Interviewer: What is the target?

Designer: It is an ester cyclase from an Acidimicrobiaceae bacterium, or possibly one domain of it. The site spans several strands and the helix and loops near its C-terminus.

Interviewer: The target sequence is: MTDKRSKPNVERLYECLTDGRYEEARTFLHPDYHSNTQPYETSADALFEEVEAIKQAMTSLKRETILTMVDGDMEVILQRVEGIDPSSGDTVAYRSADFFRKAGDGRFIEHWDAITFDGDDLFDSIEL

The starting design, a 64-residue minibinder with three helices, is: MSKELARRILENAELTLEDKLLALWVLVDRMEESSDVTDEEYEELYDVFADFIRKVREELEAQQ

Backbone model:
Amino acid sequence: MTDKRSKPNVERLYECLTDGRYEEARTFLHPDYHSNTQPYETSADALFEEVEAIKQAMTSLKRETILTMVDGDMEVILQRVEGIDPSSGDTVAYRSADFFRKAGDGRFIEHWDAITFDGDDLFDSIEL
Amino acid sequence: MSKELARRILENAELTLEDKLLALWVLVDRMEESSDVTDEEYEELYDVFADFIRKVREELEAQQ
Repeated sequence: MTDKRSKPNVERLYECLTDGRYEEARTFLHPDYHSNTQPYETSADALFEEVEAIKQAMTSLKRETILTMVDGDMEVILQRVEGIDPSSGDTVAYRSADFFRKAGDGRFIEHWDAITFDGDDLFDSIEL
Repeated sequence: MSKELARRILENAELTLEDKLLALWVLVDRMEESSDVTDEEYEELYDVFADFIRKVREELEAQQ
């Protein structure tokens, strides 16, 4: 029986990242944290740098959780992210699917993700 | 359980087609890069994804 008042750790992680609370975000991440899909994301600090770059490219950034799932050592979050491109003043939005594997201590150690920007044709990006 | 995650994604009536496609793509990509998945598990996930993609393409083509 799970406590229904508890948020999944993956959602708590993204709240910290959005708010810039990186010391708290680090507590969810294993020392060997890395992405298998983003080759430069090789550590928690690399993740934080990428998040800062996104916030600068998309001002007034807001995240909306579409879905979270927990299954064994996997946690999944599907999100919509929206902000303003400061160079044009246009709204920019994307959807992301982020999968995290927990190590034995419950901290996230592996990450896979994909994103698609509003207006892009996702089918053109998918190769079978 | 990647097969269970795929099923939960596909059966979720609140997800848009785009959300389903994106999440399933991550699952397939993860399975291809992981040595911990059996060939049978990978083939099952790939078949689910390929069938879903085919059905979506047929629906979009019918709208043209």

What kind of evidence do we have?

Designer: Every structure is a model, and every verdict on binding is computed from it rather than measured.

Interviewer: What does the binder mutation V26E do?

Designer: Val26, in helix 2, sits against the target's Phe99, Trp112, Asp113 and Ala114. The modelled interaction gets far weaker. No reliable pose emerges, probably because a charge is costly to bury in this largely nonpolar patch.

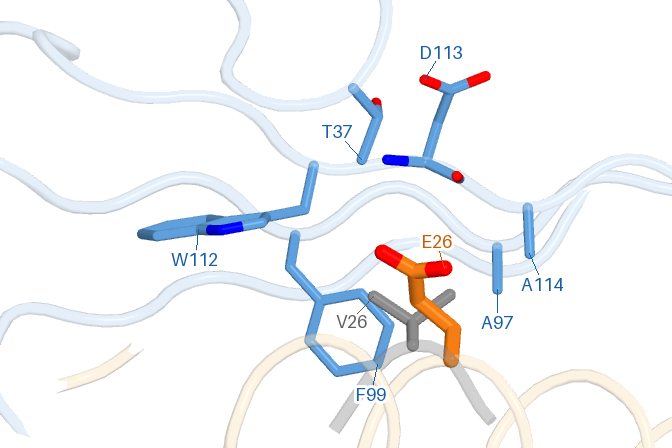
V26E near the target's Phe99 and Trp112, with the old side chain gray, the new one orange and target residues blue. Here and below, any dashes link polar atoms that lie close in one sampled model; some don't hold up in repeat predictions, and the text doesn't count them.

Interviewer: And D19Q?

Designer: Asp19, also in helix 2, touches the target's Ile66 and forms a salt bridge with its Arg95. Glutamine is computed to be unfavorable, and the binder's placement becomes uncertain. A negative charge near Arg95 may help.

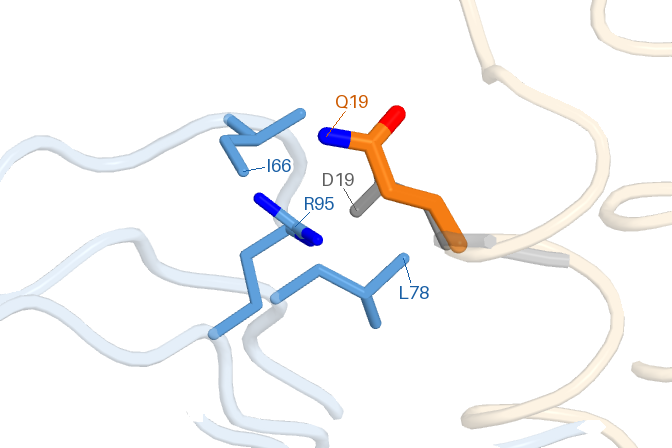
D19Q beside the target's Ile66, Leu78 and Arg95.

Interviewer: What about E18S, E33S and V56L together?

Designer: In helix 2, Glu18 pairs with the target's Arg95, while Glu33 grazes its Asn36 and Trp112. Val56, in helix 3, meets its Phe123. The mutant is predicted to be tolerated, but is not kept. Ser18 hydrogen-bonds to Arg95, Ser33 brushes Trp112 and Leu56 stays on Phe123, so similar contacts may explain the similar result.

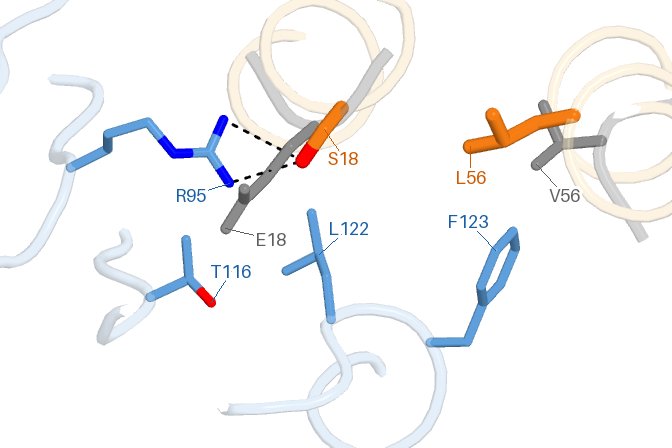
E18S and V56L with the target's Arg95 and Phe123.

Interviewer: How do V26R, R30E and E33G fare?

Designer: Val26 covers the target's Phe99 and Trp112. The binder's Arg30 also rests on that tryptophan, which its Glu33 only skims. The combination is predicted to be severely damaging, leaving no dependable pose. Burying a charge at position 26 could suffice, though the mutations cannot be separated.

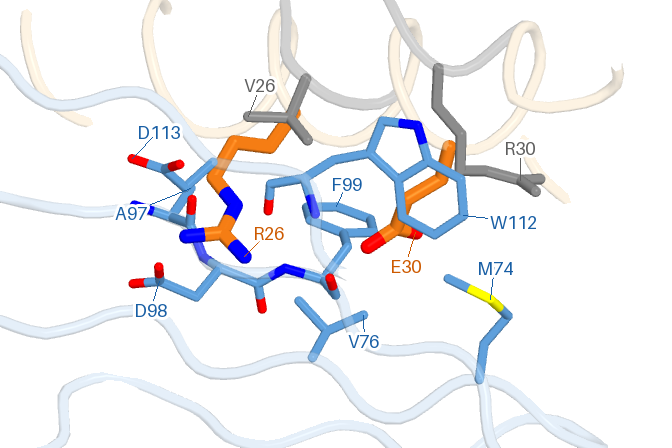
V26R and R30E, laid onto the earlier design's pose, near the target's Phe99 and Trp112.

Interviewer: And L22W, F49Y and V56E?

Designer: Leu22, in helix 2, nestles among the target's Arg95 to Ala97, Ala114 to Thr116, and Leu122. In helix 3, Phe49 meets the target's Ile126 and Leu128, and Val56 its Phe123. This mutant is computed to be highly unfavorable and cannot be placed reliably. Tryptophan may overfill the hollow, and glutamate may suit the aromatic contact poorly.

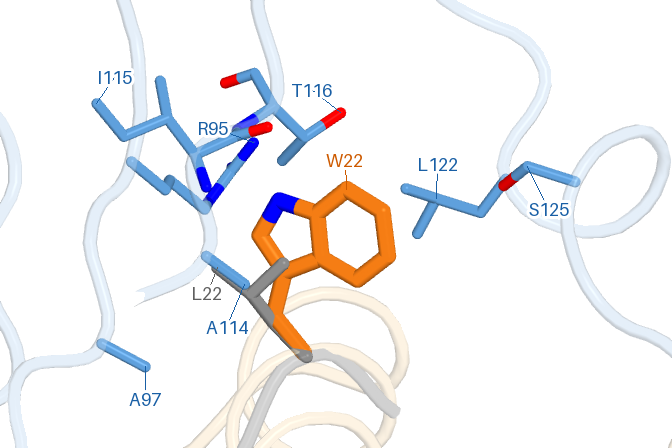
L22W among the target's Arg95, Ala97, Ala114 and Leu122.

Interviewer: What happens with R8V?

Designer: Arg8, in helix 1, lies on the target's Met69 and hydrogen-bonds to the backbone of its Val70. The modelled interaction gets weaker, and the pose is uncertain. Valine probably lacks the reach, and it also favors helices less.

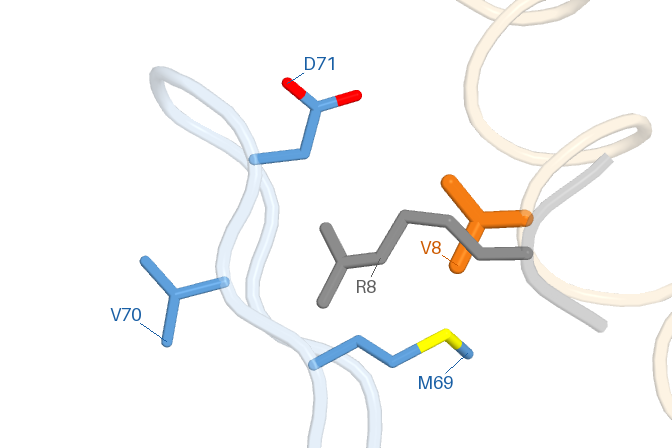
R8V beside the target's Met69, Val70 and Asp71.

Interviewer: And V26F?

Designer: Val26 again faces the target's Phe99, Trp112 and Ala114. Phenylalanine is predicted to be very damaging, with no convincing pose. Since it is nonpolar too, size seems to matter here as well as polarity.

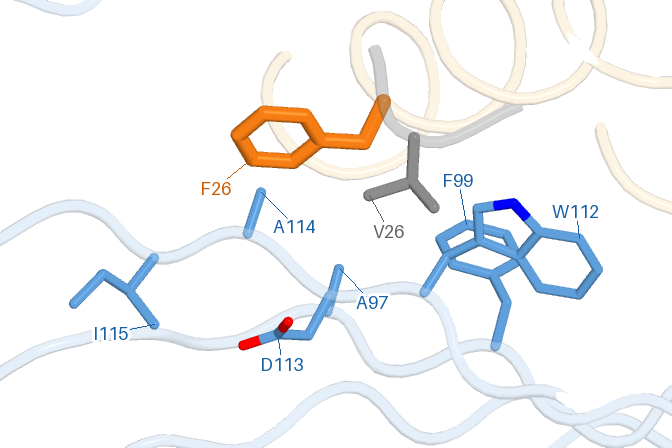
V26F among the target's Phe99, Trp112 and Ala114.

Interviewer: What about L17P, D19E and F49V?

Designer: Leu17, early in helix 2, has no steady target contact. Asp19 meets the target's Ile66 and Arg95, and Phe49 its Ile126 and Leu128. The modelled interaction gets stronger, and this mutant becomes the current lead. Pro17 grazes the target's Phe123, Glu19 keeps Ile66 without the salt bridge, and Val49 just reaches Leu128. The binder's Tyr46 now meets Leu128, and its Arg57 trades packing on Phe123 for a hydrogen bond to that residue's backbone. Helix 3 may settle better, but no single mutation can take the credit.

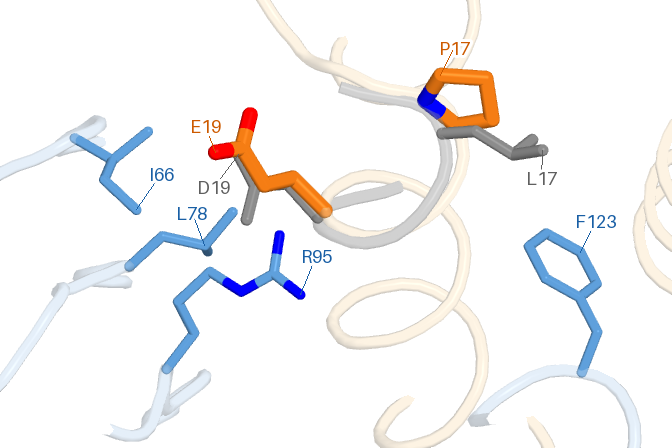
D19E and L17P with the target's Ile66, Arg95 and Phe123.

Interviewer: From there, what does R30H do?

Designer: Arg30 here touches the target's Thr37 and Trp112 and hydrogen-bonds to its Asp113 backbone. The modelled interaction is essentially unchanged, so the current lead stays. Histidine keeps only Trp112, suggesting that the other contacts are dispensable.

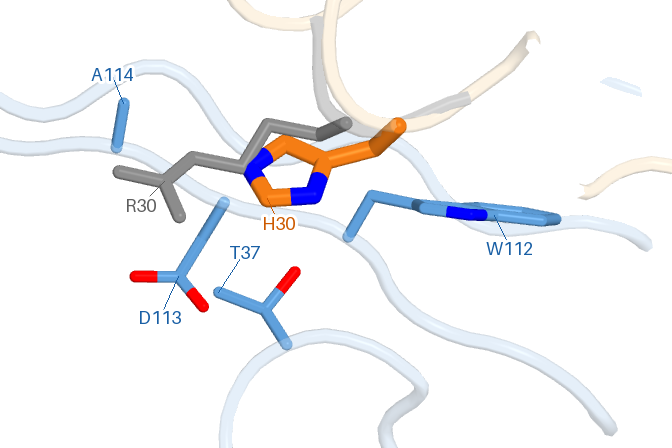
R30H near the target's Thr37, Trp112 and Asp113.

Interviewer: And W25L?

Designer: Trp25, in helix 2, lies against the target's Ala114, Leu122 and Ile126. Leucine is predicted to be advantageous and is carried forward. It keeps Leu122 and Ile126, while the binder's Glu19 gains a salt bridge to the target's Arg95 and helix 1 loses some contacts. A smaller side chain may let helix 2 sit more snugly.

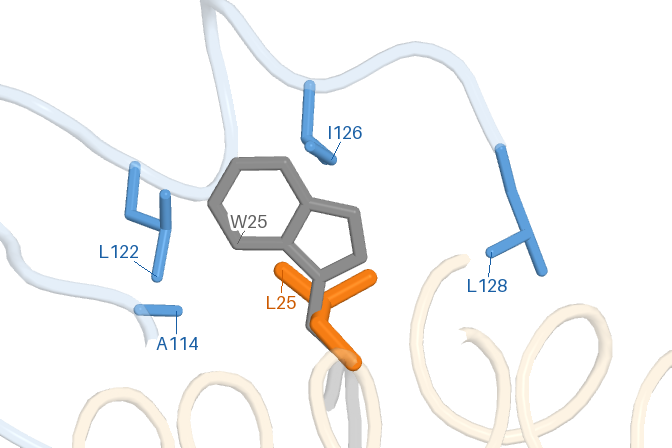
W25L beside the target's Ala114, Leu122 and Ile126.

Interviewer: How does R30Q fare?

Designer: In the current lead, Arg30 rests on the target's Met74 and Trp112. Glutamine is computed to be favorable and is kept. It touches the same residues, and the binder's Glu19 adds the target's Leu78. The contacts do not clearly explain the gain.

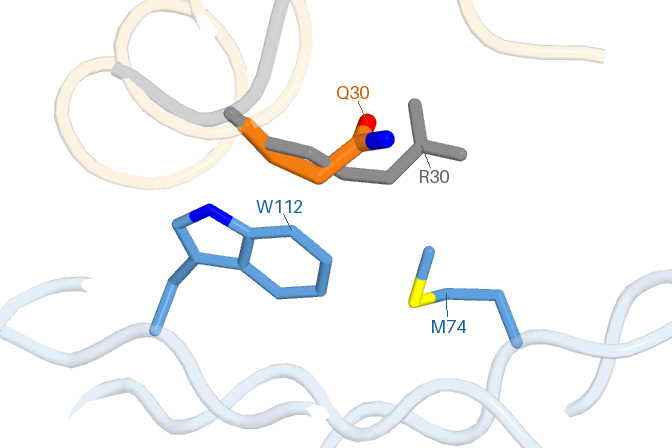
R30Q with the target's Met74 and Trp112.

Interviewer: What about E19N, A23W and V56F?

Designer: Glu19 meets the target's Ile66, Leu78 and Arg95, Ala23 in helix 2 skims its Ala97 and Phe99, and Val56 touches its Phe123. The modelled interaction gets much weaker. The binder adopts another pose, with Asn19 grazing the target's Ala114, Trp23 on its Thr116 and Leu122, and Phe56 on its Met74, Phe99 and Trp112. Added bulk and the lost charge could both contribute.

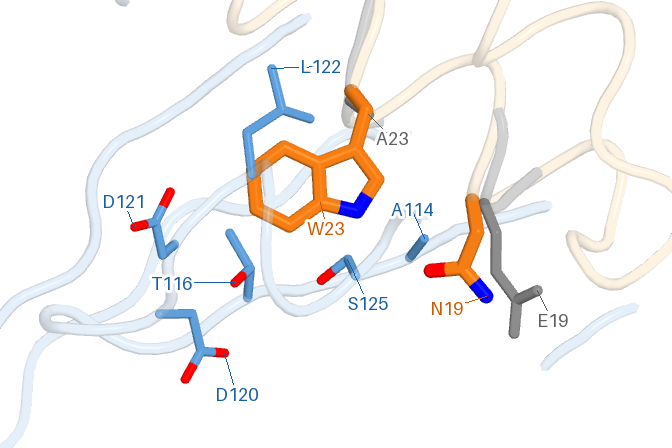
A23W and E19N, with the old binder laid onto the new pose, near the target's Ala114, Thr116 and Leu122.

Interviewer: And L22E?

Designer: Leu22 fills the hollow lined by the target's Ala97, Ala114 and Leu122. Glutamate is computed to be strongly unfavorable, and no trustworthy pose results. Even with the target's Arg95 nearby, stripping water from a carboxylate probably costs too much.

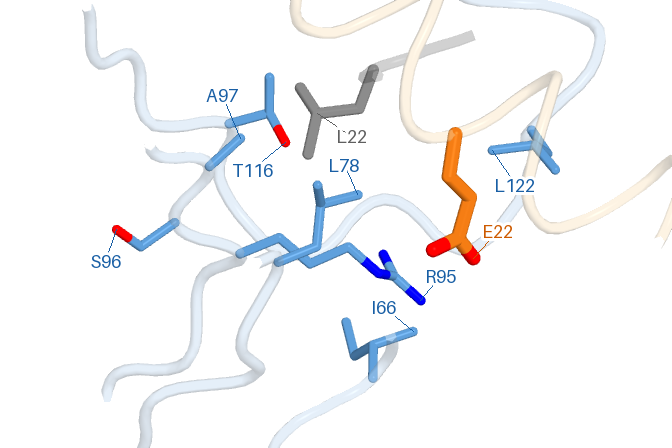
L22E among the target's Arg95, Ala97, Thr116 and Leu122.

Interviewer: What does R57L do?

Designer: Arg57, in helix 3, hydrogen-bonds to the backbone of the target's Phe123 and Ile126. The mutation is predicted to be highly damaging. The pose shifts, putting Leu57 on the target's Phe99 and Trp112. A leucine side chain cannot make those bonds, which may hold helix 3 in place.

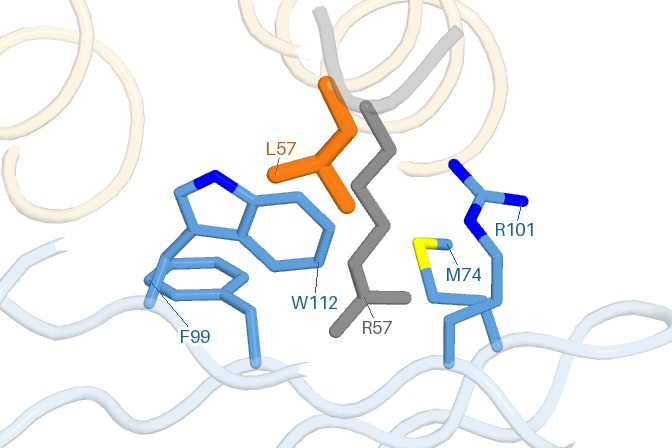
R57L, with the old binder laid onto the new pose, beside the target's Phe99 and Trp112.

Interviewer: And E18V, L22Q and V56I?

Designer: Glu18 now touches the target's Leu122 and Phe123 and hydrogen-bonds to the Leu122 backbone, close to the like charge of its Asp121. Leu22 occupies its hollow, and Val56 meets Phe123. Together, the mutations make the modelled interaction far weaker. In a different pose, Val18 meets the target's Thr37, Gln22 its Thr116, and Ile56 its Phe99 and Trp112. Polarity at position 22 is a plausible cause, though it is not isolated here.

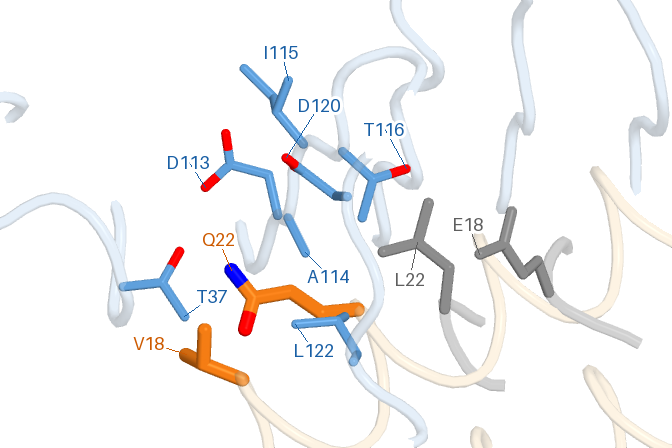
L22Q and E18V near the target's Thr37 and Thr116.

Interviewer: What about R57M?

Designer: This replaces the arginine bonded to the target's backbone at Phe123 and Ile126. It is computed to be very unfavorable. Met57 lands on the target's Met74 and Trp112, suggesting that a long, flexible side chain cannot stand in for arginine's charged, hydrogen-bonding tip.

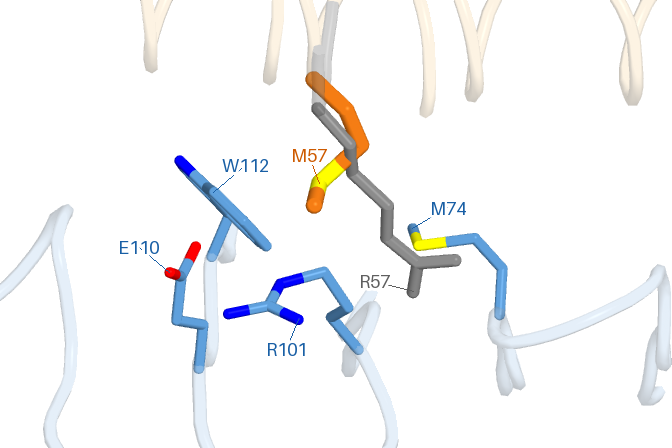
R57M, with the old binder laid onto the new pose, beside the target's Met74 and Trp112.

Interviewer: How does E18R fare?

Designer: Glu18 lies on the target's Leu122 and Phe123, near its negatively charged Asp121. Reversing the charge is predicted to be severely damaging. Arg18 hydrogen-bonds to the target's Thr116 and Asp120 backbone. The binder's Pro17 and Phe52 lose Phe123, although its Arg57 and Leu60 gain it, and its Leu22 loses Leu122. The disturbed packing may outweigh the new bonds.

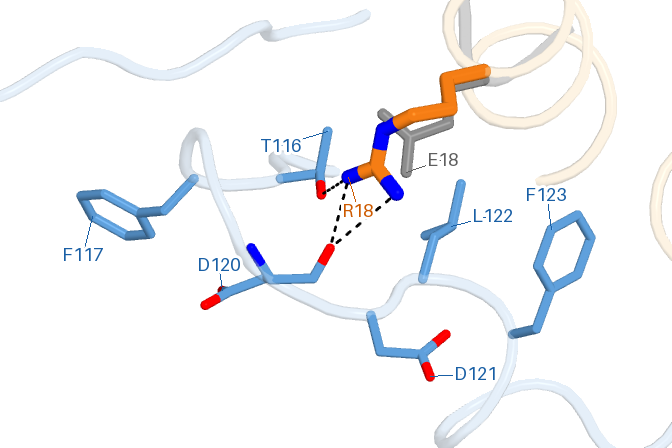
E18R among the target's Thr116, Asp120, Asp121 and Phe123.

Interviewer: Which design is best overall?

Designer: The one carrying L17P, D19E, W25L, R30Q and F49V. Its modelled interaction is far stronger than the starting design's, and its interface is predicted with confidence. Its sequence is: MSKELARRILENAELTPEEKLLALLVLVDQMEESSDVTDEEYEELYDVVADFIRKVREELEAQQ

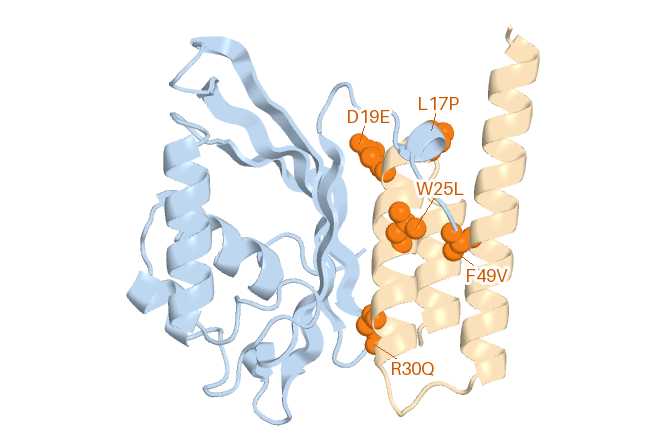
The whole final complex, with the target pale blue, the binder pale orange and side chains that differ from the start as orange spheres.

Interviewer: So what does this target want from a binder?

Designer: The predictions favor a helix that lays modest nonpolar side chains across the site: Leu22 between the target's Ala97, Ala114 and Leu122, Val26 against its Phe99 and Trp112, and Leu25 on its Leu122 and Ile126. Around that core, they favor an acidic residue at binder position 19 near the target's Arg95, glutamine at 30 by its Trp112, and arginine at 8 over its Met69. Helix 3 does best with nonpolar residues around the target's Phe123 and Leu128, and with Arg57 bonding to the target's backbone. The predictions argue against charge or aromatic bulk at binder position 26, charge and probably bulk at 22, arginine at 18, and nonpolar replacements at 57.